# A minibinder against a DUF4242 domain-containing protein

The starting design is a helical minibinder of 85 residues. It lays its second helix across its target, a DUF4242 domain-containing protein from Cyanobacteriota, with some support from its third helix. All structures and outcomes here come from computation, not from measurement.

Starting binder: QKSYDENLAIARQILRNAEALLKDPNATYYQFYDLLWDLYTAMQGIRKLKRASGYSAEGKRKEREAERIHRAFMATFNAFLKRKQ

Target: MTRVLVEKIFDPPISEEKWNQDIEQAIPCHNAHDVRWIRSMMSRDRSRVICEFEASDAETVRRSFRKVGLPFARVWVVDVLEPVVVDDQGTIGTQGWRAGDCIELNEKSRI

Modelled complex:
Amino acid sequence: MTRVLVEKIFDPPISEEKWNQDIEQAIPCHNAHDVRWIRSMMSRDRSRVICEFEASDAETVRRSFRKVGLPFARVWVVDVLEPVVVDDQGTIGTQGWRAGDCIELNEKSRI
Amino acid sequence: QKSYDENLAIARQILRNAEALLKDPNATYYQFYDLLWDLYTAMQGIRKLKRASGYSAEGKRKEREAERIHRAFMATFNAFLKRKQ
């Protein structure tokens, strides 16, 4: 199993109703191919989405979408890189943003 | 590996869980998605047994029962989706 991303482009932007219909339509083919949905990141205007799956490979994901008749723009395998935050018990978790000093130029000069 | 009746019992429990979710004001789309995923797994199990049986009358009958459960599930899920509008 590996992590696979799918980019989709919507023109016009996709409605919530159409999105839910597409998910329902895709589930049987995704289940049959063991293409497991992890999450999706939809642009605020709903014109573009990055969907994240666990699957055997990118071609398995492509076949599952072609079989169901849903379009996609790009499909590719990724490695997931996570920021690491250690608490006082050594447990790794997400904490708030951490950064060194960010030097902000004043309004009189800009680079 | 699961029998017909084991897969059907799973499918019936999934439907009961979906009906409970419909009554839960905190229910989410993803809870229904996870139930539907497991329902398709149970249905695939029944279809594999039917094929292995040479499309026996028993296998066809069990598949029809699973399909009835799936239709009832989809009616429940669609009611949830309309409630959120």

Along the binder's second helix, Y29, Y33, L36, Y40, T41 and Q44 meet a helical stretch of the target running from N20 to A32. Binder Y30 and Y33 touch the target's strand residue W37, while the binder's own W37 lies against target H30, N31, V35 and R36. On the third helix, binder F77 rests on target E24. Every substitution below is in the binder.

## L81K

Q: Relative to the starting design, would L81K be expected to raise or lower binding?

A: Raise it, most likely, and by a lot. On the third helix, leucine only grazes target N20 and E24. Lysine forms a salt bridge with E24, and this charge pairing probably drives the gain. Binder Y33 also shifts away from target W37 and hydrogen-bonds to target N20. L81K is carried forward.

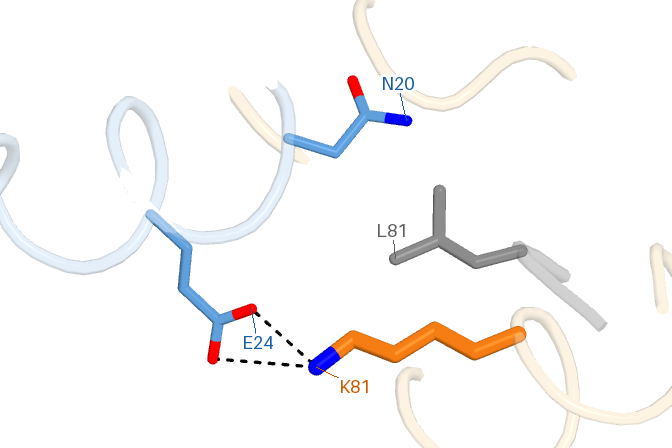
L81K beside target N20 and E24, with the old side chain gray, the new one orange and target residues blue. In every panel, a dashed line is a polar contact in that particular model; only those that persist from model to model count as bonds in the text.

## K81E

Q: What happens to binding in the K81E mutant?

A: It likely drops steeply, and no reliable bound arrangement emerges. Glutamate cannot keep lysine's salt bridge to target E24, and the two negative charges presumably repel. Binder K81 stays.

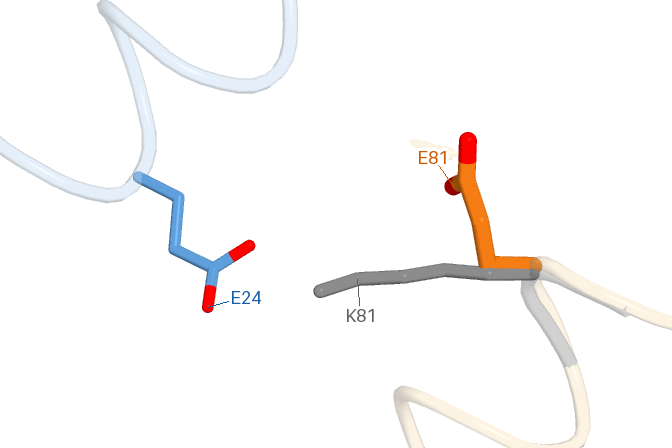
K81E laid onto the earlier design's pose, beside target E24.

## Y29E/K81R

Q: Is there any binding benefit from Y29E/K81R?

A: None; it is a large predicted liability. Arginine keeps the salt bridge to target E24, although binder Y33 and F77 lose contact with that residue. Binder position 29 trades packing against target N20 for a negative charge near target E16. Repulsion there is a plausible cause, but neither substitution is tested alone. Both are dropped.

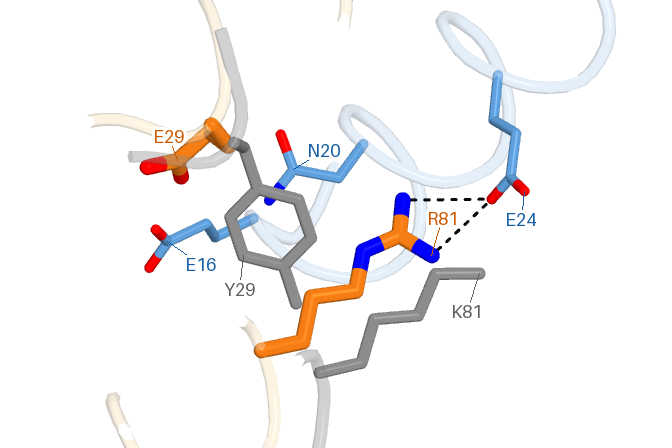
Y29E/K81R with target E16, N20 and E24.

## Y33F/F77H

Q: Does Y33F/F77H outperform the best design so far at binding?

A: No, they are predicted to perform alike. Without its hydroxyl, binder residue 33 loses its hydrogen bonds to target N20, yet the ring covers target N20, I23, E24 and I27. Binder H77 hydrogen-bonds to E24 where phenylalanine packed against it. The hydroxyl may be dispensable, unless the two effects cancel. The L81K design remains in front.

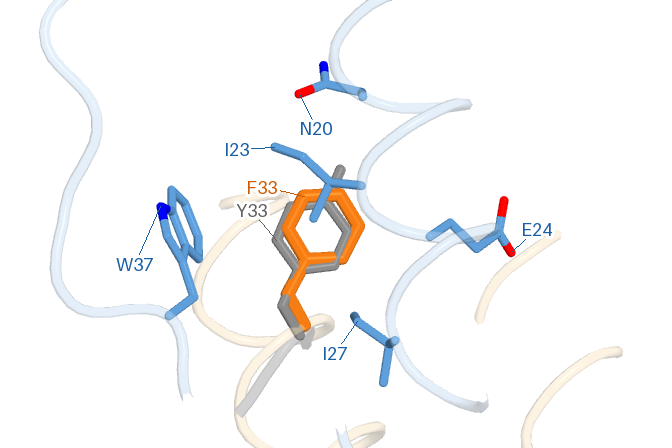
Y33F with target N20, I23, E24, I27 and W37.

## W37H/F77Y

Q: Would W37H/F77Y be expected to raise or lower binding?

A: Lower it, most likely, and sharply. Histidine reaches target I27 and hydrogen-bonds to the backbone of target V35, but gives up tryptophan's packing against target H30, V35 and R36. Binder Y33 also loses its hydrogen bonds to target N20. Since binder Y77 still rests on target E24, the smaller ring at 37 is the likelier cause. Neither substitution is kept.

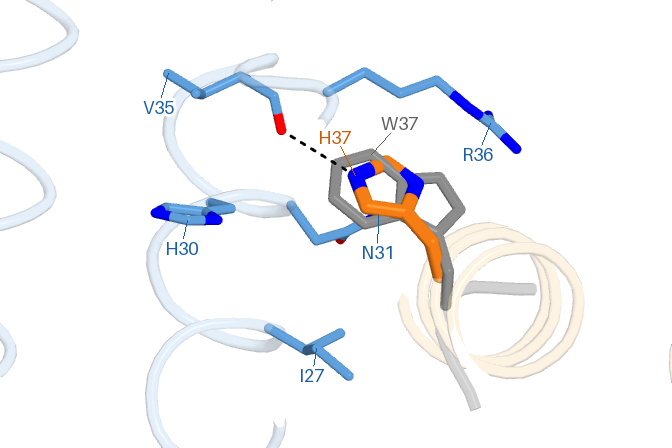
W37H with target I27, H30, N31, V35 and R36.

## Y30L/Y33I/L36I

Q: What happens to binding with Y30L/Y33I/L36I?

A: It likely falls a long way. The original side chains cover target N20, I23, E24, I27 and W37, whereas the mutant cannot be placed with confidence. Losing two broad aromatic rings may be responsible, but there are no new contacts to check this against. The mutant is set aside.

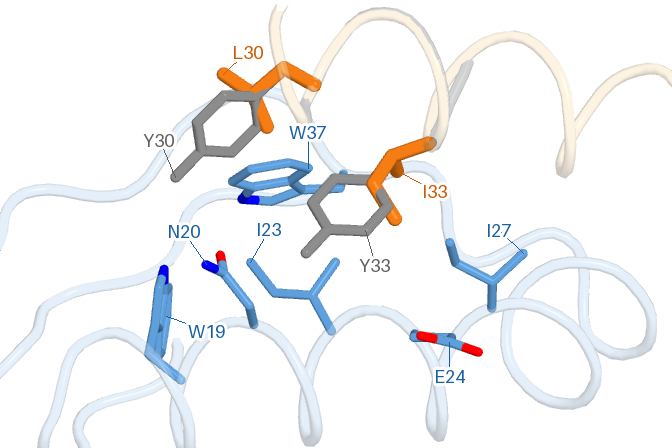
Y33I and Y30L laid onto the earlier design's pose, with target W19, N20, I23, E24, I27 and W37.

## Y33F/W37Y/R68N

Q: Does Y33F/W37Y/R68N bring any binding benefit?

A: Yes, a predicted benefit. Binder Y37 retains tryptophan's contacts, adds target I27 and hydrogen-bonds to the backbone of target V35. Binder F33 packs against target N20 instead of hydrogen-bonding to it, and binder D34 and D38 gain salt bridges to target R36. Binder position 68, on the third helix, has no lasting contact before or after. The credit cannot be divided, and all three substitutions are carried forward.

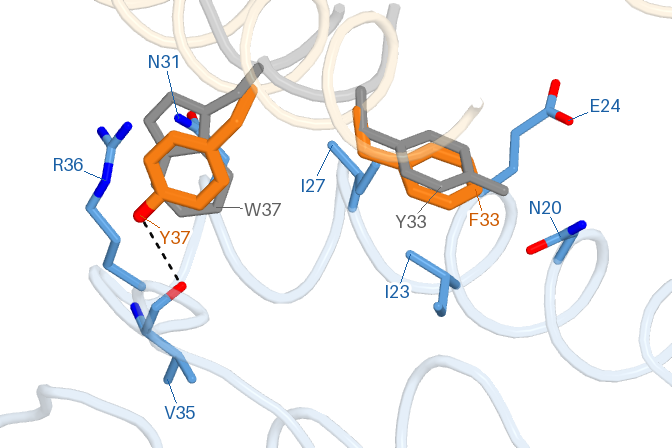
W37Y and Y33F with target N20, I23, E24, I27, N31, V35 and R36.

## Y37Q/Y40N

Q: Does Y37Q/Y40N outperform the best design so far?

A: No, it is predicted to underperform badly. Binder Q37 moves toward target R36 and W37, abandoning target I27, H30, N31 and V35. Binder N40 keeps target N31 but loses I27 and P28. Smaller polar side chains seem unable to replace these rings, even with a new salt bridge from binder K48 to target D34. Both tyrosines stay.

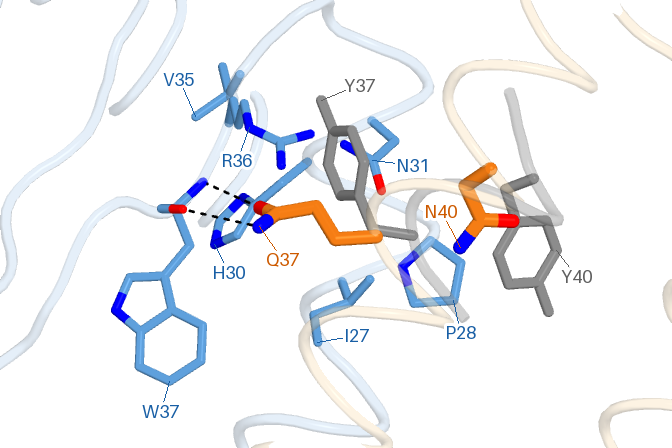
Y37Q/Y40N with target I27, P28, H30, N31, V35, R36 and W37.

## F33V

Q: Should F33V raise or lower binding?

A: Lower it greatly, most likely. Phenylalanine spans target N20, I23, E24 and I27, while valine reaches only target I23 and W37. Binder Y37 also loses its hydrogen bond to target V35, and binder D34 its salt bridge to target R36, though other hydrogen bonds appear. A short, branched side chain apparently cannot cover this helical face as a ring does. Binder F33 stays.

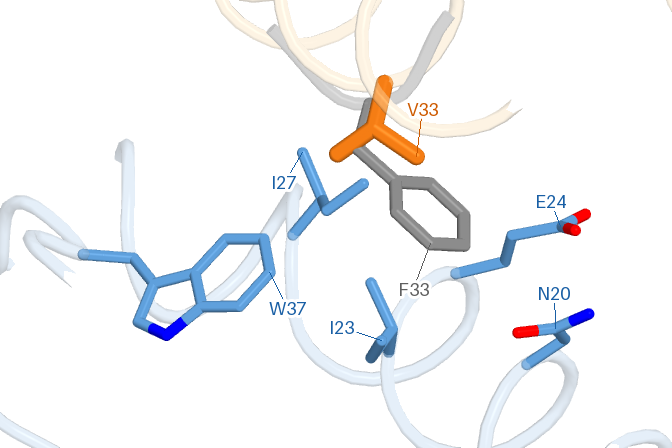
F33V with target N20, I23, E24, I27 and W37.

## Y37W/Q44R

Q: What happens to binding in the Y37W/Q44R mutant?

A: It likely goes up. Binder Q44 only brushes target N31. The longer, positive arginine hydrogen-bonds to that residue's side chain and backbone, packs against it and target A32, and forms a salt bridge with target D34. Tryptophan gives up tyrosine's contact with target I27 and hydrogen bond to target V35, and the salt bridges to target R36 disappear. The contacts point toward arginine, though no mutant isolates it. Both substitutions are carried forward.

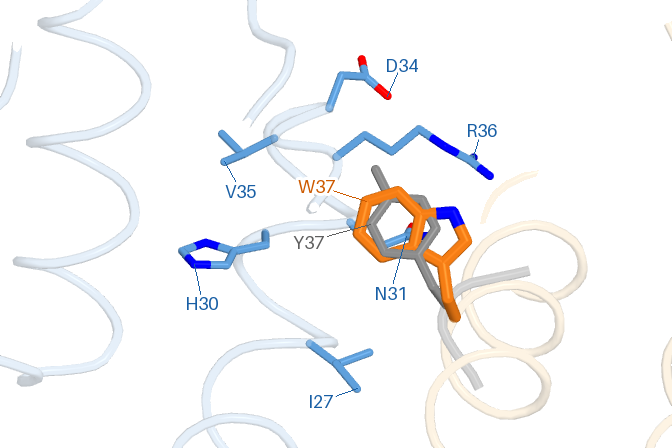
Y37W with target I27, H30, N31, D34, V35 and R36.

## F33N/W37S/R44Q

Q: Any binding benefit from F33N/W37S/R44Q?

A: None; the predicted cost is heavy. Binder N33 keeps phenylalanine's neighbours and hydrogen-bonds to target N20. Binder S37, however, leaves target H30, N31, V35 and R36 for target I27 and W37. Binder Q44 merely skims target N31 and D34, and binder T41 loses its hydrogen bond to N31. The loosened hold around N31 probably contributes. All three substitutions are dropped.

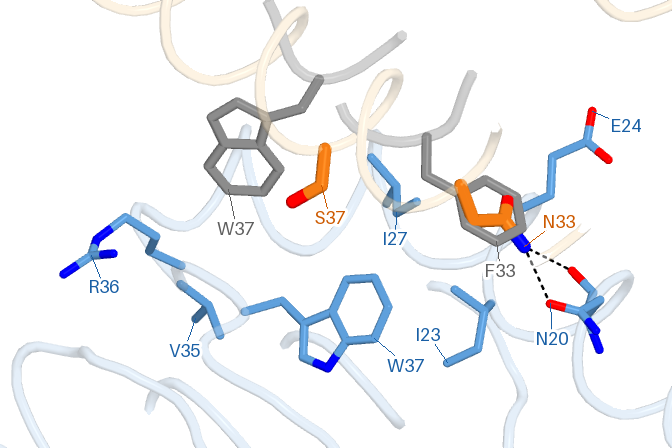
F33N and W37S with target N20, I23, E24, I27, V35, R36 and W37.

## L36E

Q: Does L36E outperform the best design so far?

A: No, it is expected to fall far short. Leucine makes a hydrophobic contact with target I27, and with glutamate there is no dependable model of the complex. Burying a charge against a nonpolar side chain is probably costly. Binder L36 stays.

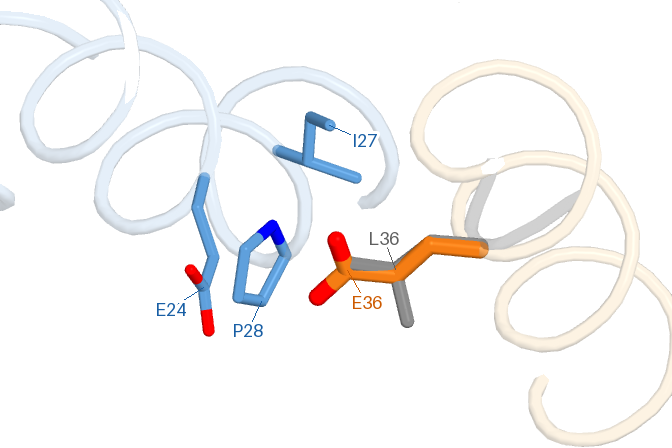
L36E laid onto the earlier design's pose, with target E24, I27 and P28.

## F77N

Q: Would F77N be expected to raise or lower binding?

A: Lower it, most likely. Asparagine replaces the ring's packing against target E24 with a hydrogen bond. Histidine makes the same exchange in Y33F/F77H without a net loss, so ring bulk may be what asparagine lacks. Binder F77 is retained.

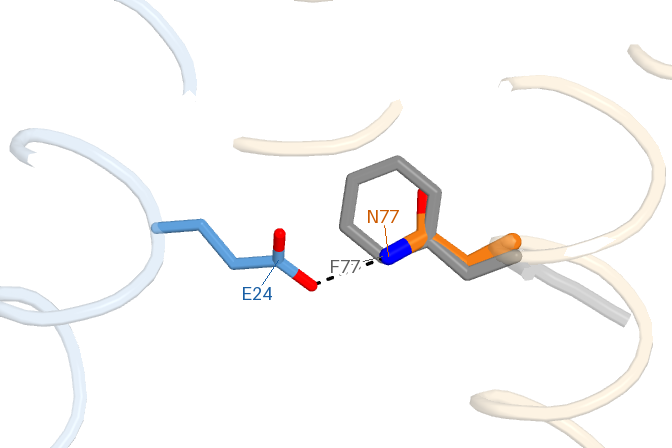
F77N beside target E24.

## F33N/L36W

Q: What happens to binding with F33N/L36W?

A: It likely plunges, and the binder finds no convincing position on the target. Both original residues touch target I27, with binder F33 also covering target N20, I23 and E24. Removing that ring while enlarging its neighbour may spoil the fit, but no contacts are available to confirm this. Neither substitution is kept.

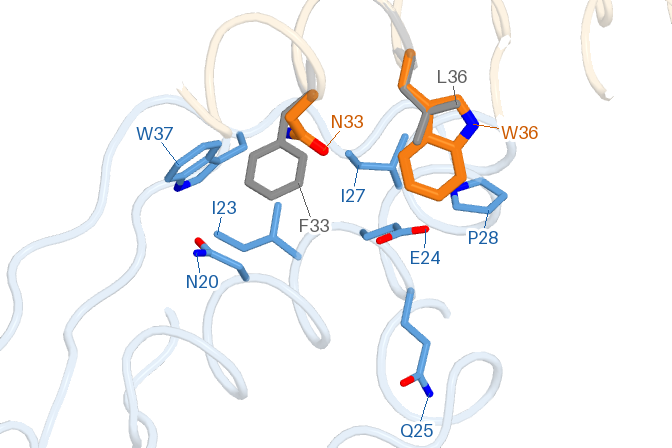
F33N/L36W laid onto the earlier design's pose, with target residues including N20, I23, E24, I27 and P28.

## Y29S/Y30S/W37Y

Q: Is any binding benefit expected from Y29S/Y30S/W37Y?

A: None; it is a predicted liability. The serines scarcely reach target N20 and W37, where the tyrosines packed, and binder Y30's hydrogen bond to target W19 is lost. Binder Y37 again adds target I27 and a hydrogen bond to target V35, and binder D38 pairs with target R36. Because W37Y also appears in an improved mutant, the serines are the likelier cause. The mutant is set aside.

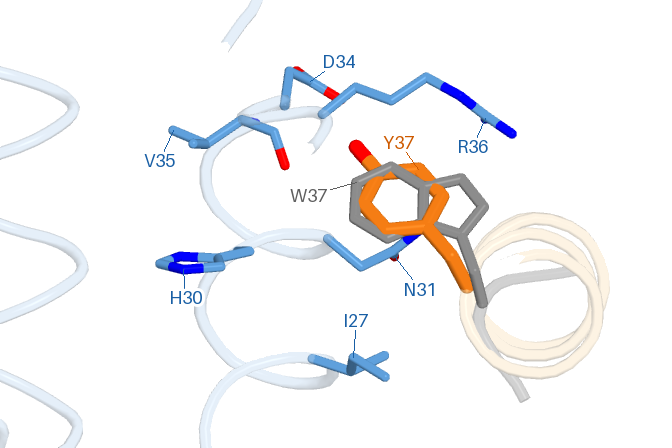
W37Y with target I27, H30, N31, D34, V35 and R36.

## Y30K/L36Y

Q: Does Y30K/L36Y outperform the best design so far?

A: No, it is predicted to underperform. Lysine still lies against target W37 but loses the hydrogen bond to target W19. Binder Y36 keeps target I27 and adds P28, while binder Y40 loses I27, perhaps crowded out by the larger neighbour. Either substitution could be responsible, and neither is kept.

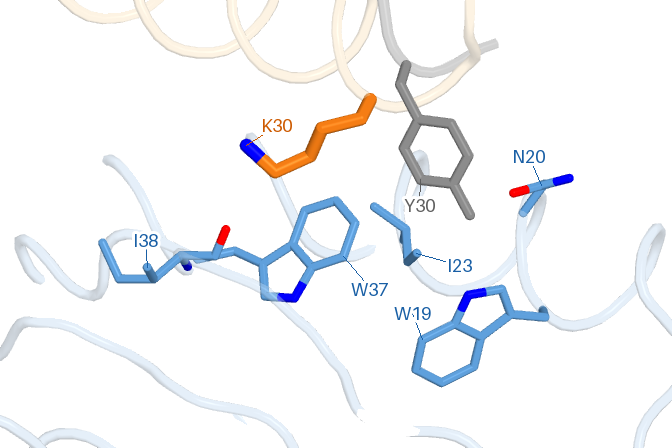
Y30K with target W19, N20, I23, W37 and I38.

## Y33F/Q44R/R68N/L81K

The best design overall is the one reached with Y37W/Q44R. It differs from the start by Y33F/Q44R/R68N/L81K, since binder position 37 is tryptophan again. Its interface is confidently modelled, and its predicted binding is far better than that of the start.

Final binder: QKSYDENLAIARQILRNAEALLKDPNATYYQFFDLLWDLYTAMRGIRKLKRASGYSAEGKRKEREAENIHRAFMATFNAFKKRKQ

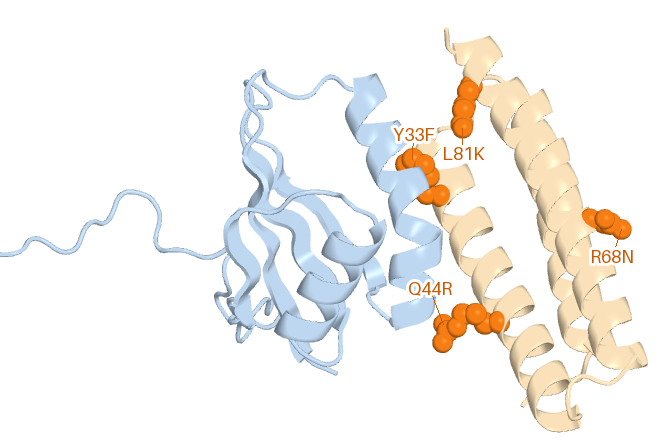
The final complex, with the target pale blue, the binder pale orange and side chains that differ from the start as orange spheres.

## What this target wants from a binder

The predictions favor an aromatic, hydrophobic face flanked by positive charges. At one side, binder K81 pairs with target E24, the clearest gain from a single substitution. At the other, binder R44 engages target N31 and D34, next to binder T41's hydrogen bond to N31.

Between them, the favored binder residues are phenylalanine or tyrosine at 33, over target I23 and I27; leucine at 36, against target I27; and tryptophan or tyrosine at 37, along target H30, N31, V35 and R36. A ring at binder position 77 suits target E24. Tyrosines at binder positions 29, 30 and 40 also appear useful, though that evidence comes only from combined substitutions.

The predictions argue against glutamate at binder positions 36 and 81, and possibly at 29, near target E16. They also disfavor exchanging interface rings for short aliphatic or small polar side chains, even where the replacement gains a hydrogen bond.